# Side-chain swaps in a minibinder against C-type lectin 4

The target is C-type lectin 4 from Pectinidae.

Target sequence: MVFTVRLAVLWSALGLNVVQGCPNGWESFEGSCYFIPEIKEDWSASSTTCGLYHASLVEITNAREDNFVKHLVSKYHDGYSHDKYFWLGGTDSFVEGDWRWIGSDNLLTYTDWHHGEPNGHHDEDCLLGQLSDDHFDWKDNRCTSKYNFVCEIVEDGDGGHLIG

Starting binder sequence: MVEVRIAVYRDEDGEPVFVIQLKKNGRSKGAFVSKALMRRFGLTPEEYREKEVARIAEADEELAEVYEEILEAILRYLESQ

In silico complex, binder last:
């Protein structure tokens, strides 16, 4: 009995709980799963594509998550395609200058705007992540442009709010 | 009460893309409707409506009921273009 309890704890400590794991090809970070499909779409099609995976465009709410997304897009850039641009889940389509995450409807409180962004141009209502050398930051961009994108699945632990 | 926000932008072909936000008691869902989306995914308007309503209903039935009314109006508009 004691050895069984210790073995179970050891399995959990080693992260062998496949019930909580992400789908194949998705990376786990702090209760969410992330994936970059090998396709370029405009913003609405990117969001809809993530929906096919029961996911949504990524919503970056803190610096730790931003650094993880930087790692993910950097790995994709270096390994596959050399692409530098990735759609994120933010938009000011409803009220110009009021940036919100489309899935959660939360205002962007944590931000990582590139210097001088958002620049406030009309028709640039969608949030784009940009990889440049060793940093990753955000800009507004035309929603009709085609880029790669980051999908996120947030694990639902209690029947609460779902993203996607 | 279900709160709804709708925005519209034009795609590269000049066709409208509807961006929809549905919110009730802290539950929220974003949705998108356009001819280009239906074409991109090979869906008829009826198939698109059914899939989208089902997706929203997984989160909340009342959100899905409100969304279905909005979606039907948007799809009729798009078909009239």
């Amino acid at each position: 009995m004691v050895f069984t309890v210790r073995l179970a704890v050891l399995w959990s400590a080693l992260g062998l709980n496949v019930v909580q794991g992400c789908p194949n090809g998705w990376e786990s970070f702090e209760g969410s799963c992330y994936f970059i499909p090998e396709i370029k779409e405009d913003w609405s099609a990117s969001s809809t594509t993530c929906g096919l995976y029961h996911a949504s465009l990524v919503e970056i709410t803190n610096a730790r998550e931003d650094n993880f997304v930087k790692h993910l897009v950097s790995k994709y850039h270096d390994g596959y395609s050399h692409d530098k641009y990735f759609w994120l889940g933010g938009t000011d389509s409803f009220v110009e200058g009021d940036w919100r995450w489309i899935g959660s409807d939360n205002l962007l409180t944590y931000t990582d705007w590139h210097h001088g962004e958002p620049n406030g141009h009309h028709d640039e209502d969608c949030l784009l992540g940009q990889l440049s050398d060793d940093h990753f930051d955000w800009k507004d961009n035309r929603c009709t442009s085609k880029y790669n994108f980051v999908c996120e699945i947030v694990e639902d632990g209690d029947g609460g709010h779902l993203i996607g | 009460m279900v709160e709804v926000r709708i925005a519209v932008y034009r795609d590269e072909d000049g066709e409208p893309v509807f961006v929809i936000q549905l919110k009730k008691n802290g539950r929220s869902k974003g949705a998108f409707v356009s001819k280009a989306l239906m074409r991109r995914f090979g869906l008829t308007p009826e198939e698109y409506r059914e899939k989208e309503v089902a997706r929203i209903a997984e989160a909340d039935e009342e959100l899905a009921e409100v969304y279905e009314e909005i979606l039907e109006a948007i799809l009729r508009y798009l078909e009239s273009q």

All structures and outcomes described here are computed predictions, and none has been tested by experiment.

## 1. Glu12Ala, Val19Ile, Gln21Leu

In the starting binder, loop residue Glu12 grazes target Thr144. On strand 2, Val19 and Gln21 rest against target Phe94, and Gln21 also meets target Asp105 and hydrogen-bonds to the Ile102 backbone.

As a result of these swaps, predicted affinity decreases. Ala12 and Ile19 keep the same neighbors, while Leu21 trades the hydrogen bond for nonpolar contact, which may explain the loss. The starting design remains the running best.

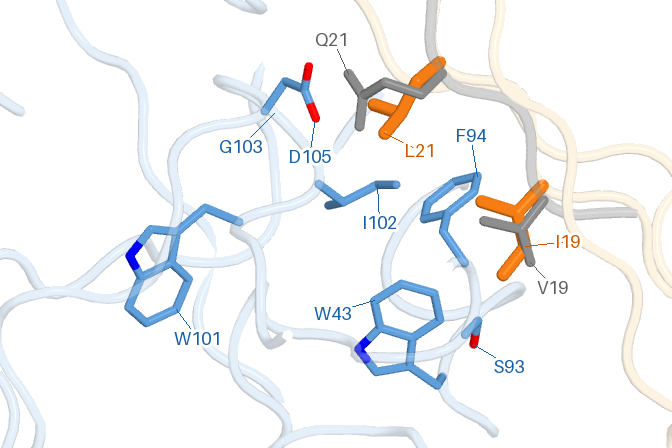
Gln21Leu and Val19Ile, with old side chains in gray, new ones in orange, and target residues including Phe94, Ile102 and Asp105 in blue. Here and below, any dashes link polar atoms that lie close in one sampled model; the text counts only contacts that most of the models share.

## 2. Lys23Val, Phe32Met, Tyr48Lys

Binder Lys23, on strand 2, forms a salt bridge with target Asp105. Phe32, on strand 3, sits against target Trp43, Ser44, Ser47 and Ile102, and Tyr48, on helix 2, brushes target Thr48.

Predicted affinity for this variant goes down sharply. Val23 cannot pair with a charge, Met32 loses target Ile102, and Lys48 finds no lasting partner. Losing both a salt bridge and a broad aromatic face is the likely cause.

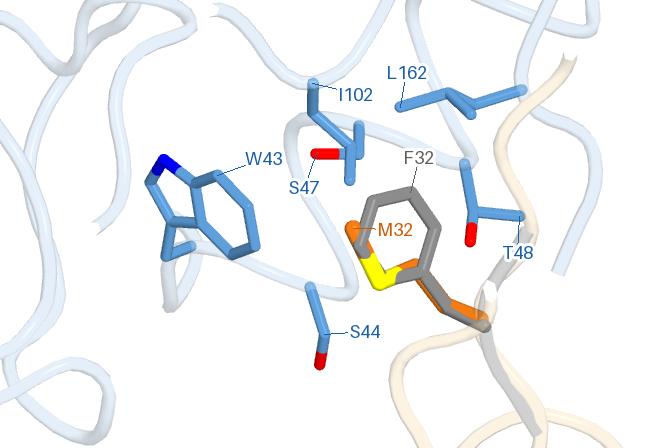
Phe32Met beside target Trp43, Ser44, Ser47 and Ile102.

## 3. Arg27His, Ser28His, Arg40Tyr

On binder strand 3, Arg27 has no stable contact, while Ser28 touches target Ser104 and hydrogen-bonds to the Gly103 backbone. Arg40, on helix 1, forms a salt bridge with target Glu41.

In this variant, modelled recognition of the target is far poorer than in the running best. The binder cannot be placed reliably, so its new contacts are unknown, though tyrosine lacks the charge for a salt bridge.

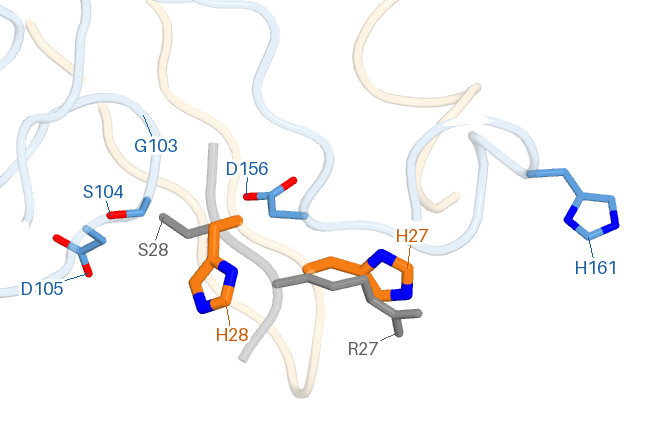
Ser28His and Arg27His with target Gly103, Ser104 and Asp105.

## 4. Arg5Lys, Tyr9Leu, Val19Gln

On binder strand 1, Arg5 touches target Phe94 and pairs with Asp105 near the like-charged Arg100, while Tyr9 lies against target Cys143 and Thr144. Binder Val19 contacts target Phe94.

Next to the running best, this variant is predicted to bind better, and all three swaps carry forward. Lys5 preserves arginine's contacts, and Leu9 meets target Trp43. Gln19 keeps target Phe94 and adds a hydrogen bond to Ser93, a plausible but unisolated source of the gain. Some contacts disappear elsewhere, including binder Ser28's hydrogen bond.

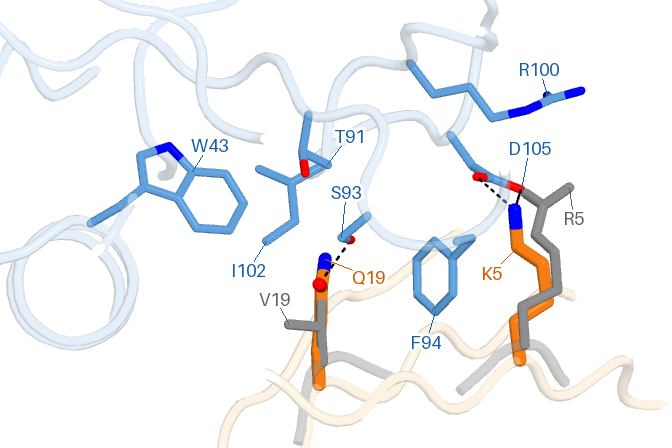
Arg5Lys and Val19Gln near target Ser93, Phe94, Arg100 and Asp105.

## 5. Lys23Ile, Leu37Phe, Arg40Met

Binder Lys23 and Arg40 pair with target Asp105 and Glu41, respectively. Leu37, on helix 1, touches target Ala45.

If these swaps are made, binding is predicted to be much poorer. Phe37 spreads across target Ser44, Ala45 and Thr48, but Ile23 only touches target Asp105 and Met40 makes no lasting contact. The extra packing apparently cannot replace two salt bridges.

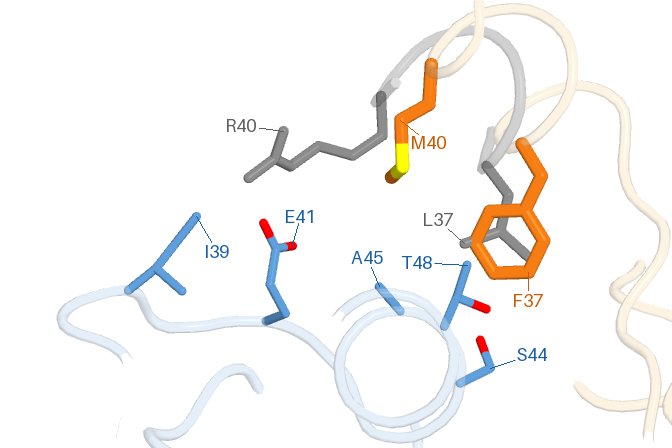
Leu37Phe and Arg40Met with target Glu41, Ser44, Ala45 and Thr48.

## 6. Phe32Tyr, Arg40Glu, Glu58His

Binder Phe32 spans the target patch from Trp43 to Ile102, and Arg40 pairs with target Glu41. Glu58, on helix 2, hydrogen-bonds to target His54.

As a result of these swaps, computed affinity decreases greatly. Tyr32 loses target Ile102, His58 loses the hydrogen bond, and Glu40 puts a negative charge beside target Glu41. Turning attraction into repulsion probably contributes.

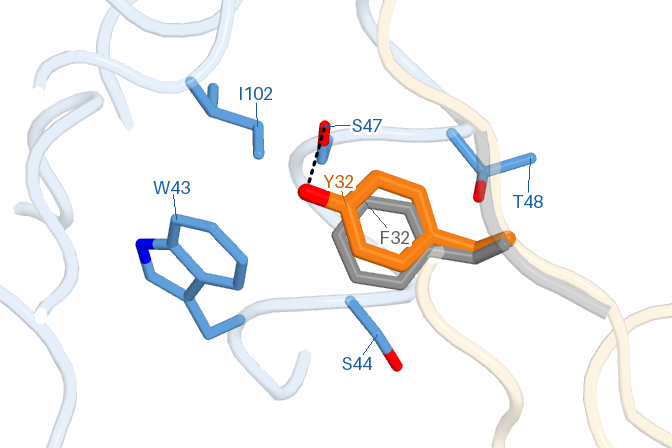
Phe32Tyr beside target Trp43, Ser44, Ser47 and Ile102.

## 7. Glu12Asn, Lys29Tyr, Arg40Ile

Binder Glu12 skims target Thr144 and Lys146, and Lys29, on strand 3, skims target Gly103 and His161. Arg40 holds its salt bridge to target Glu41.

Predicted affinity for this variant goes down steeply. Asn12 gains a hydrogen bond to the target's Thr144 backbone, and Tyr29 reaches target Leu162, but Ile40 only brushes target Glu41 and Ala45. The missing charge pair seems to outweigh both additions.

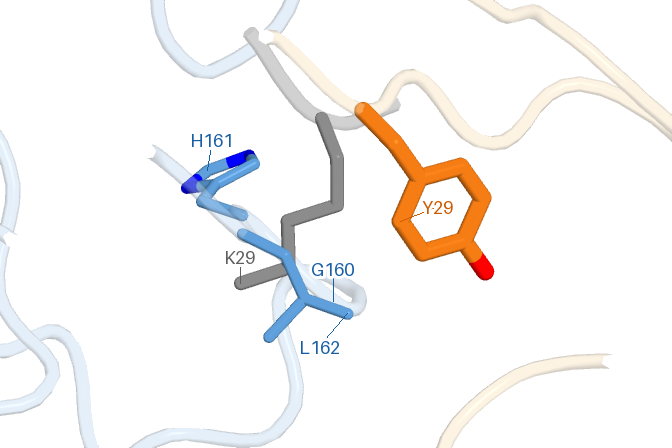
Lys29Tyr near target Gly160, His161 and Leu162.

## 8. Arg10Lys, Gln19Leu, Gly30Val

Binder Arg10, on strand 1, grazes target Thr144, and Gly30, on strand 3, grazes target Ile102. Gln19 hydrogen-bonds to target Ser93 and leans on Phe94.

In this variant, predicted recognition is poorer than in the running best. Lys10 changes little, both Leu19 and Val30 press against target Ile102, and binder Ser28 regains its hydrogen bond. Leucine cannot bond to target Ser93, however, which suggests that this site rewards a polar tip.

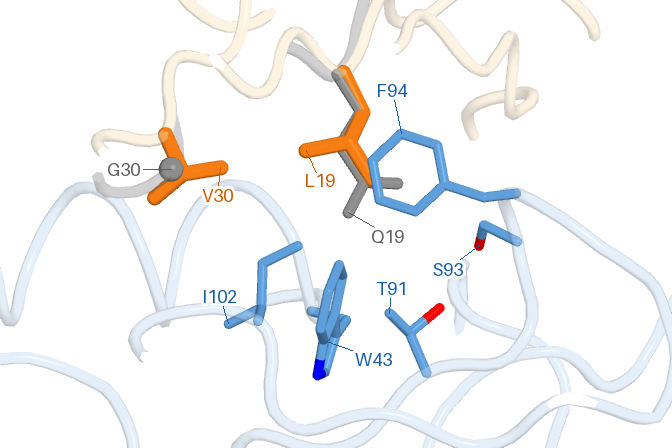
Gln19Leu and Gly30Val with target Ser93, Phe94 and Ile102.

## 9. Arg27Asp, Lys29Arg, Arg40Lys

In the running best, Arg27 lies against target Asp158 and Gly159, Lys29 brushes target Gly103 and His161, and Arg40 pairs with target Glu41.

Next to the running best, this variant is expected to bind about equally well, and it is not carried forward. Asp27 gives up arginine's contacts, and Arg29 makes only glancing ones. Lys40 keeps the salt bridge despite lying near target Lys146, so positive charge seems to matter more here than arginine's particular shape.

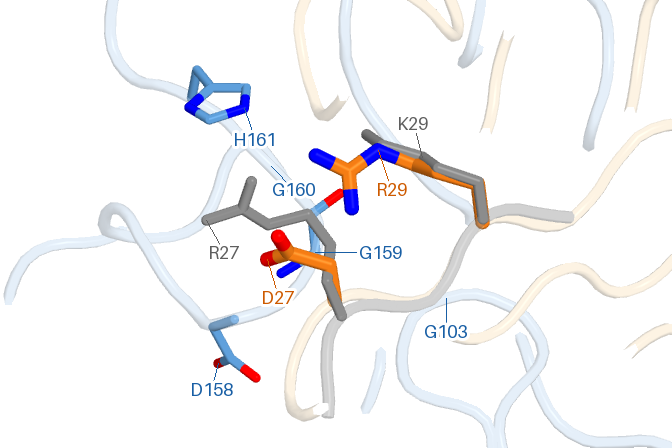
Lys29Arg and Arg27Asp near target Gly103, Asp158, Gly159 and His161.

## 10. Lys5Gly, Ser28Tyr, Phe32Leu

Binder Lys5 touches target Phe94 and pairs with Asp105. Ser28 meets target Ser104, and Phe32 covers the patch around target Trp43.

If these swaps are made, binding is expected to be far poorer. Gly5 loses the salt bridge, Leu32 retains only target Ser44, and the binder shifts position. Tyr28 hydrogen-bonds to the target's Ile102 backbone, while binder Gln21 ceases to. Trimming positions 5 and 32 may remove anchors that hold the sheet in place.

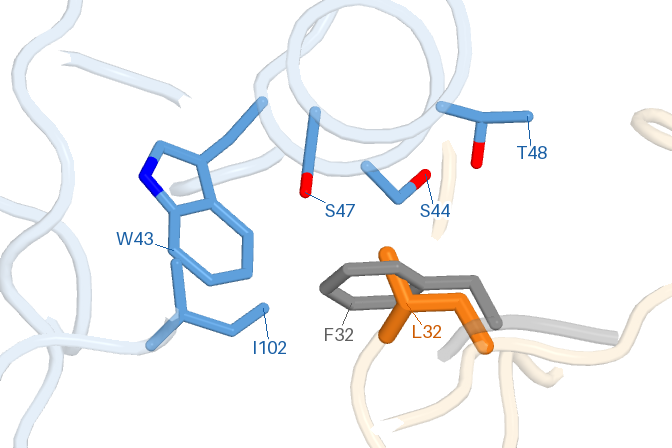
Phe32Leu beside target Trp43, Ser44, Ser47 and Ile102.

## 11. Asp11Glu, Arg40Ala, Glu58Thr

Binder Asp11, on strand 1, grazes target Thr144. Arg40 pairs with target Glu41, and Glu58 hydrogen-bonds to target His54.

As a result of these swaps, predicted affinity decreases sharply. No dependable arrangement of the complex emerges, so contacts cannot explain the drop. It does fit the other variants that lack a positive charge at binder position 40.

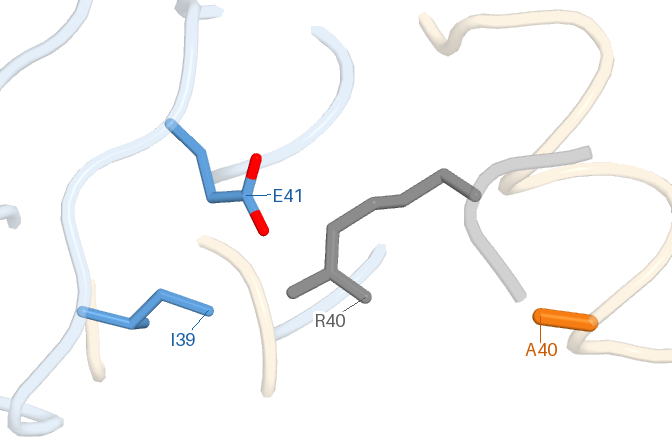
Arg40Ala, laid onto the earlier design's pose, with target Ile39 and Glu41.

## 12. Arg10Phe, Gln21Met, Arg27Tyr

Binder Arg10 brushes target Thr144, and Arg27 meets target Asp158 and Gly159. Gln21 rests on target Phe94 and Asp105 and hydrogen-bonds to the Ile102 backbone.

Predicted affinity for this variant goes down. Phe10 stays peripheral, and Tyr27 moves to target Leu162. Met21 preserves the packing but, like leucine earlier, loses the hydrogen bond, suggesting that glutamine's amide is useful.

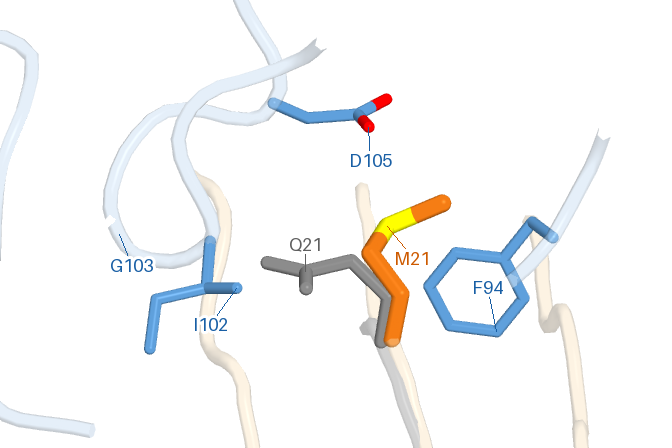
Gln21Met with target Phe94, Ile102 and Asp105.

## 13. Val17Leu, Gln21Gly, Ser28Lys

Binder Val17, on strand 2, skims target Ser44. Gln21 engages target Phe94, Ile102 and Asp105, and Ser28 touches target Ser104.

In this variant, computed recognition is much poorer than in the running best. The binder's placement is too uncertain to assign contacts. Glycine removes the whole side chain at position 21 and tends to destabilize strands, and either effect could contribute.

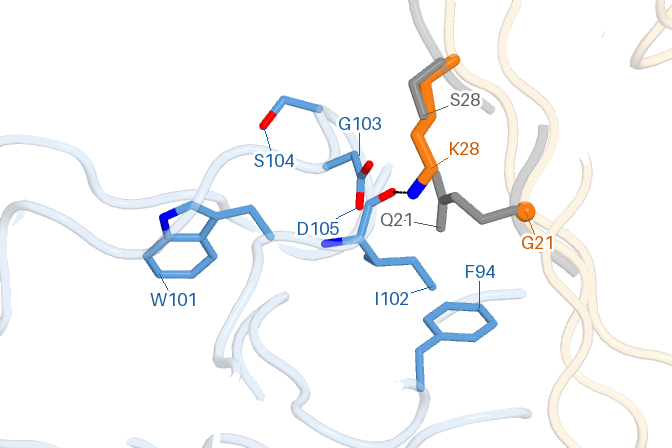
Ser28Lys and Gln21Gly near target Phe94, Ile102, Ser104 and Asp105.

## 14. Lys5Arg, Gln19Val, Glu69Arg

Two of these swaps restore starting residues. Binder Lys5 pairs with target Asp105, Gln19 hydrogen-bonds to target Ser93, and both touch target Phe94. Glu69, on helix 3, has no stable target contact.

Next to the running best, this variant is predicted to bind far worse. Arg5 keeps lysine's contacts and Arg69 makes no steady ones, but Val19 loses the hydrogen bond. Contacts gained by binder Leu9 and Ser28 apparently do not compensate. This strengthens the case for Gln19, although the charge reversal at position 69 could also matter.

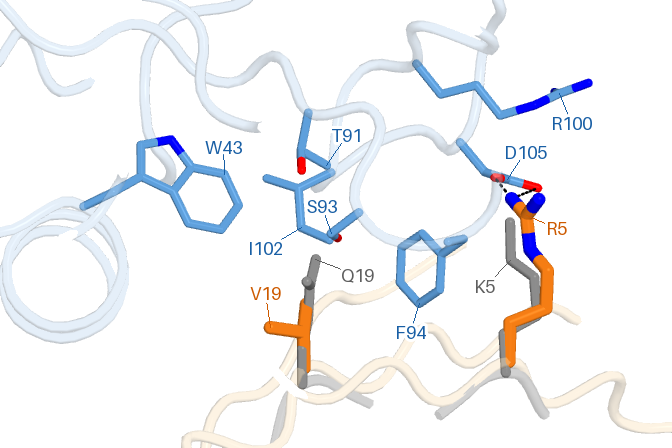
Lys5Arg and Gln19Val with target Ser93, Phe94, Arg100 and Asp105.

## 15. Ile6Val, Gln19Met, Lys29Arg

Binder Ile6, on strand 1, grazes target Phe94, and Lys29 grazes target Gly103 and His161. Gln19 engages target Ser93 and Phe94.

If these swaps are made, binding is predicted to be poorer. Val6 and Arg29 remain marginal. Met19 contacts target Trp43, Ser93, Phe94 and Ile102 but makes no hydrogen bond. Broader packing again seems a poor exchange for the amide.

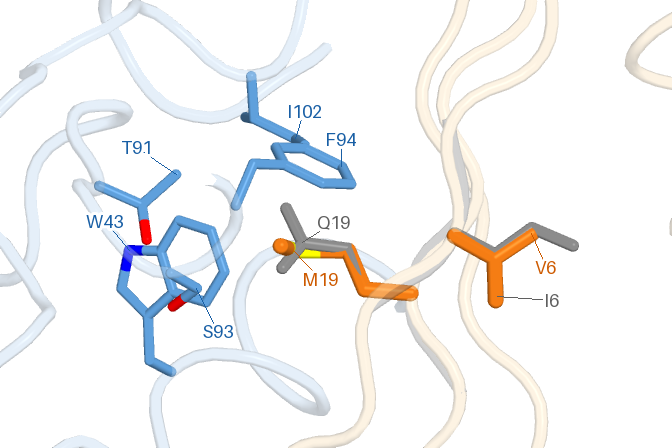
Gln19Met and Ile6Val near target Trp43, Ser93, Phe94 and Ile102.

## 16. Ile6Phe, Ala7Gln, Phe32Ile

On binder strand 1, Ile6 brushes target Phe94 and Ala7 sits against it. Phe32 contacts target Trp43, Ser44, Ser47 and Ile102.

As a result of these swaps, modelled affinity decreases greatly. Phe6 adds little, and Gln7 gains a hydrogen bond to the target's Ser93 backbone. Ile32 loses target Ser47 and Ile102, probably because a short, branched side chain cannot cover the same surface as a flat ring.

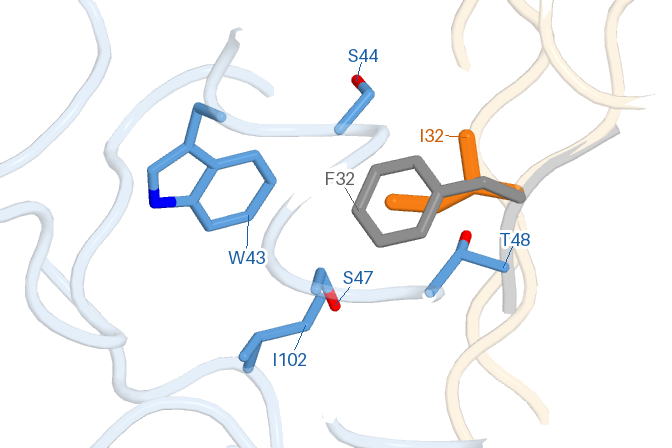
Phe32Ile beside target Trp43, Ser44, Ser47 and Ile102.

## 17. Ile20Val, Gly30Ser, Ala31Ser

Binder Ile20, on strand 2, and Ala31, on strand 3, make no lasting target contact. Gly30 only skims target Ile102.

Predicted affinity for this variant goes up, and it becomes the running best. Ser30 now rests against target Ile102, while Val20 and Ser31 stay out of the interface. Binder Gln21 switches its hydrogen bond from the target's Ile102 backbone to Asp105. Serine may fill a small gap, or the swaps may subtly adjust the sheet, but their contributions cannot be separated.

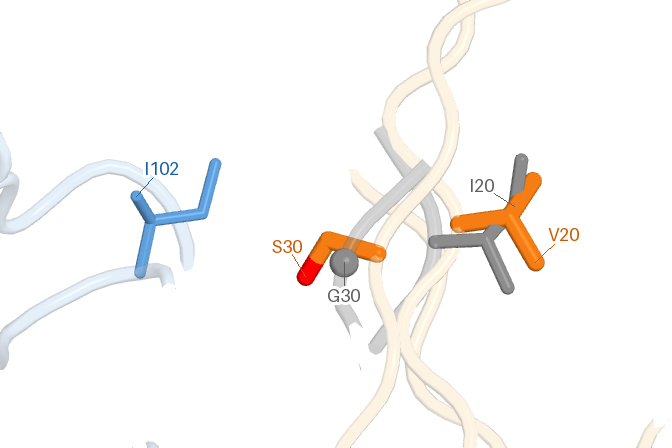
Gly30Ser and Ile20Val with target Ile102.

## 18. Lys5His, Arg10Tyr, Phe41Tyr

Binder Lys5 now touches target Phe94 near Arg100, and Arg10 grazes target Thr144. Phe41, on helix 1, lies against target Thr48 and Leu52.

In this variant, predicted recognition is far poorer than in the running best. His5 keeps target Phe94, and Tyr10 remains peripheral. Tyr41 retains its packing and adds hydrogen bonds to target Ala45 and Thr49. The contacts do not explain the loss, and the swaps are discarded.

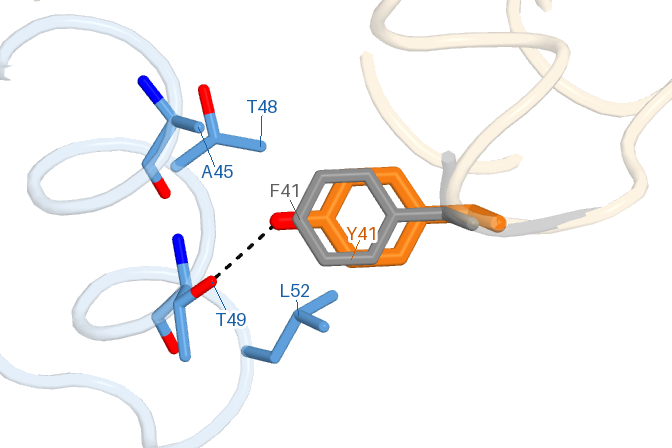
Phe41Tyr with target Ala45, Thr48, Thr49 and Leu52.

## The final design and what the target favors

The best design overall is variant 17, which is predicted to bind far better than the start and has a confidently modelled interface. It carries Arg5Lys, Tyr9Leu, Val19Gln, Ile20Val, Gly30Ser and Ala31Ser.

Final binder sequence: MVEVKIAVLRDEDGEPVFQVQLKKNGRSKSSFVSKALMRRFGLTPEEYREKEVARIAEADEELAEVYEEILEAILRYLESQ

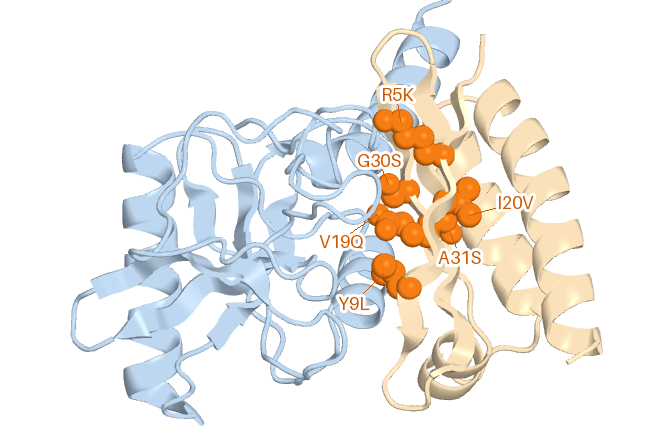
The final complex, with the target in pale blue, the binder in pale orange, and side chains that differ from the start as orange spheres.

Because every variant combines swaps, preferences at single positions are inferences. On the binder's sheet, the predictions favor side chains that both pack and hydrogen-bond. Gln19 and Gln21 lie against target Phe94 while bonding to target Ser93 and Asp105, respectively. Binder Lys5 and Ala7 complete the packing on that ring, Lys23 pairs with target Asp105, and the small Ser30 fits against target Ile102. Position 32 favors phenylalanine, the only residue tried there that reaches target Trp43, Ser44, Ser47 and Ile102 together.

On the binder's helices, the predictions favor arginine or lysine at position 40, opposite target Glu41. Nonpolar Leu37 and Phe41 cover target Ala45, Thr48 and Leu52, while binder Arg55 touches target Gly51 and Glu58 hydrogen-bonds to target His54.

The predictions argue against a neutral or acidic residue at binder position 40, against replacing Phe32, and against nonpolar swaps at positions 19, 21 and 23. In these variants, added contacts elsewhere never make up for such changes.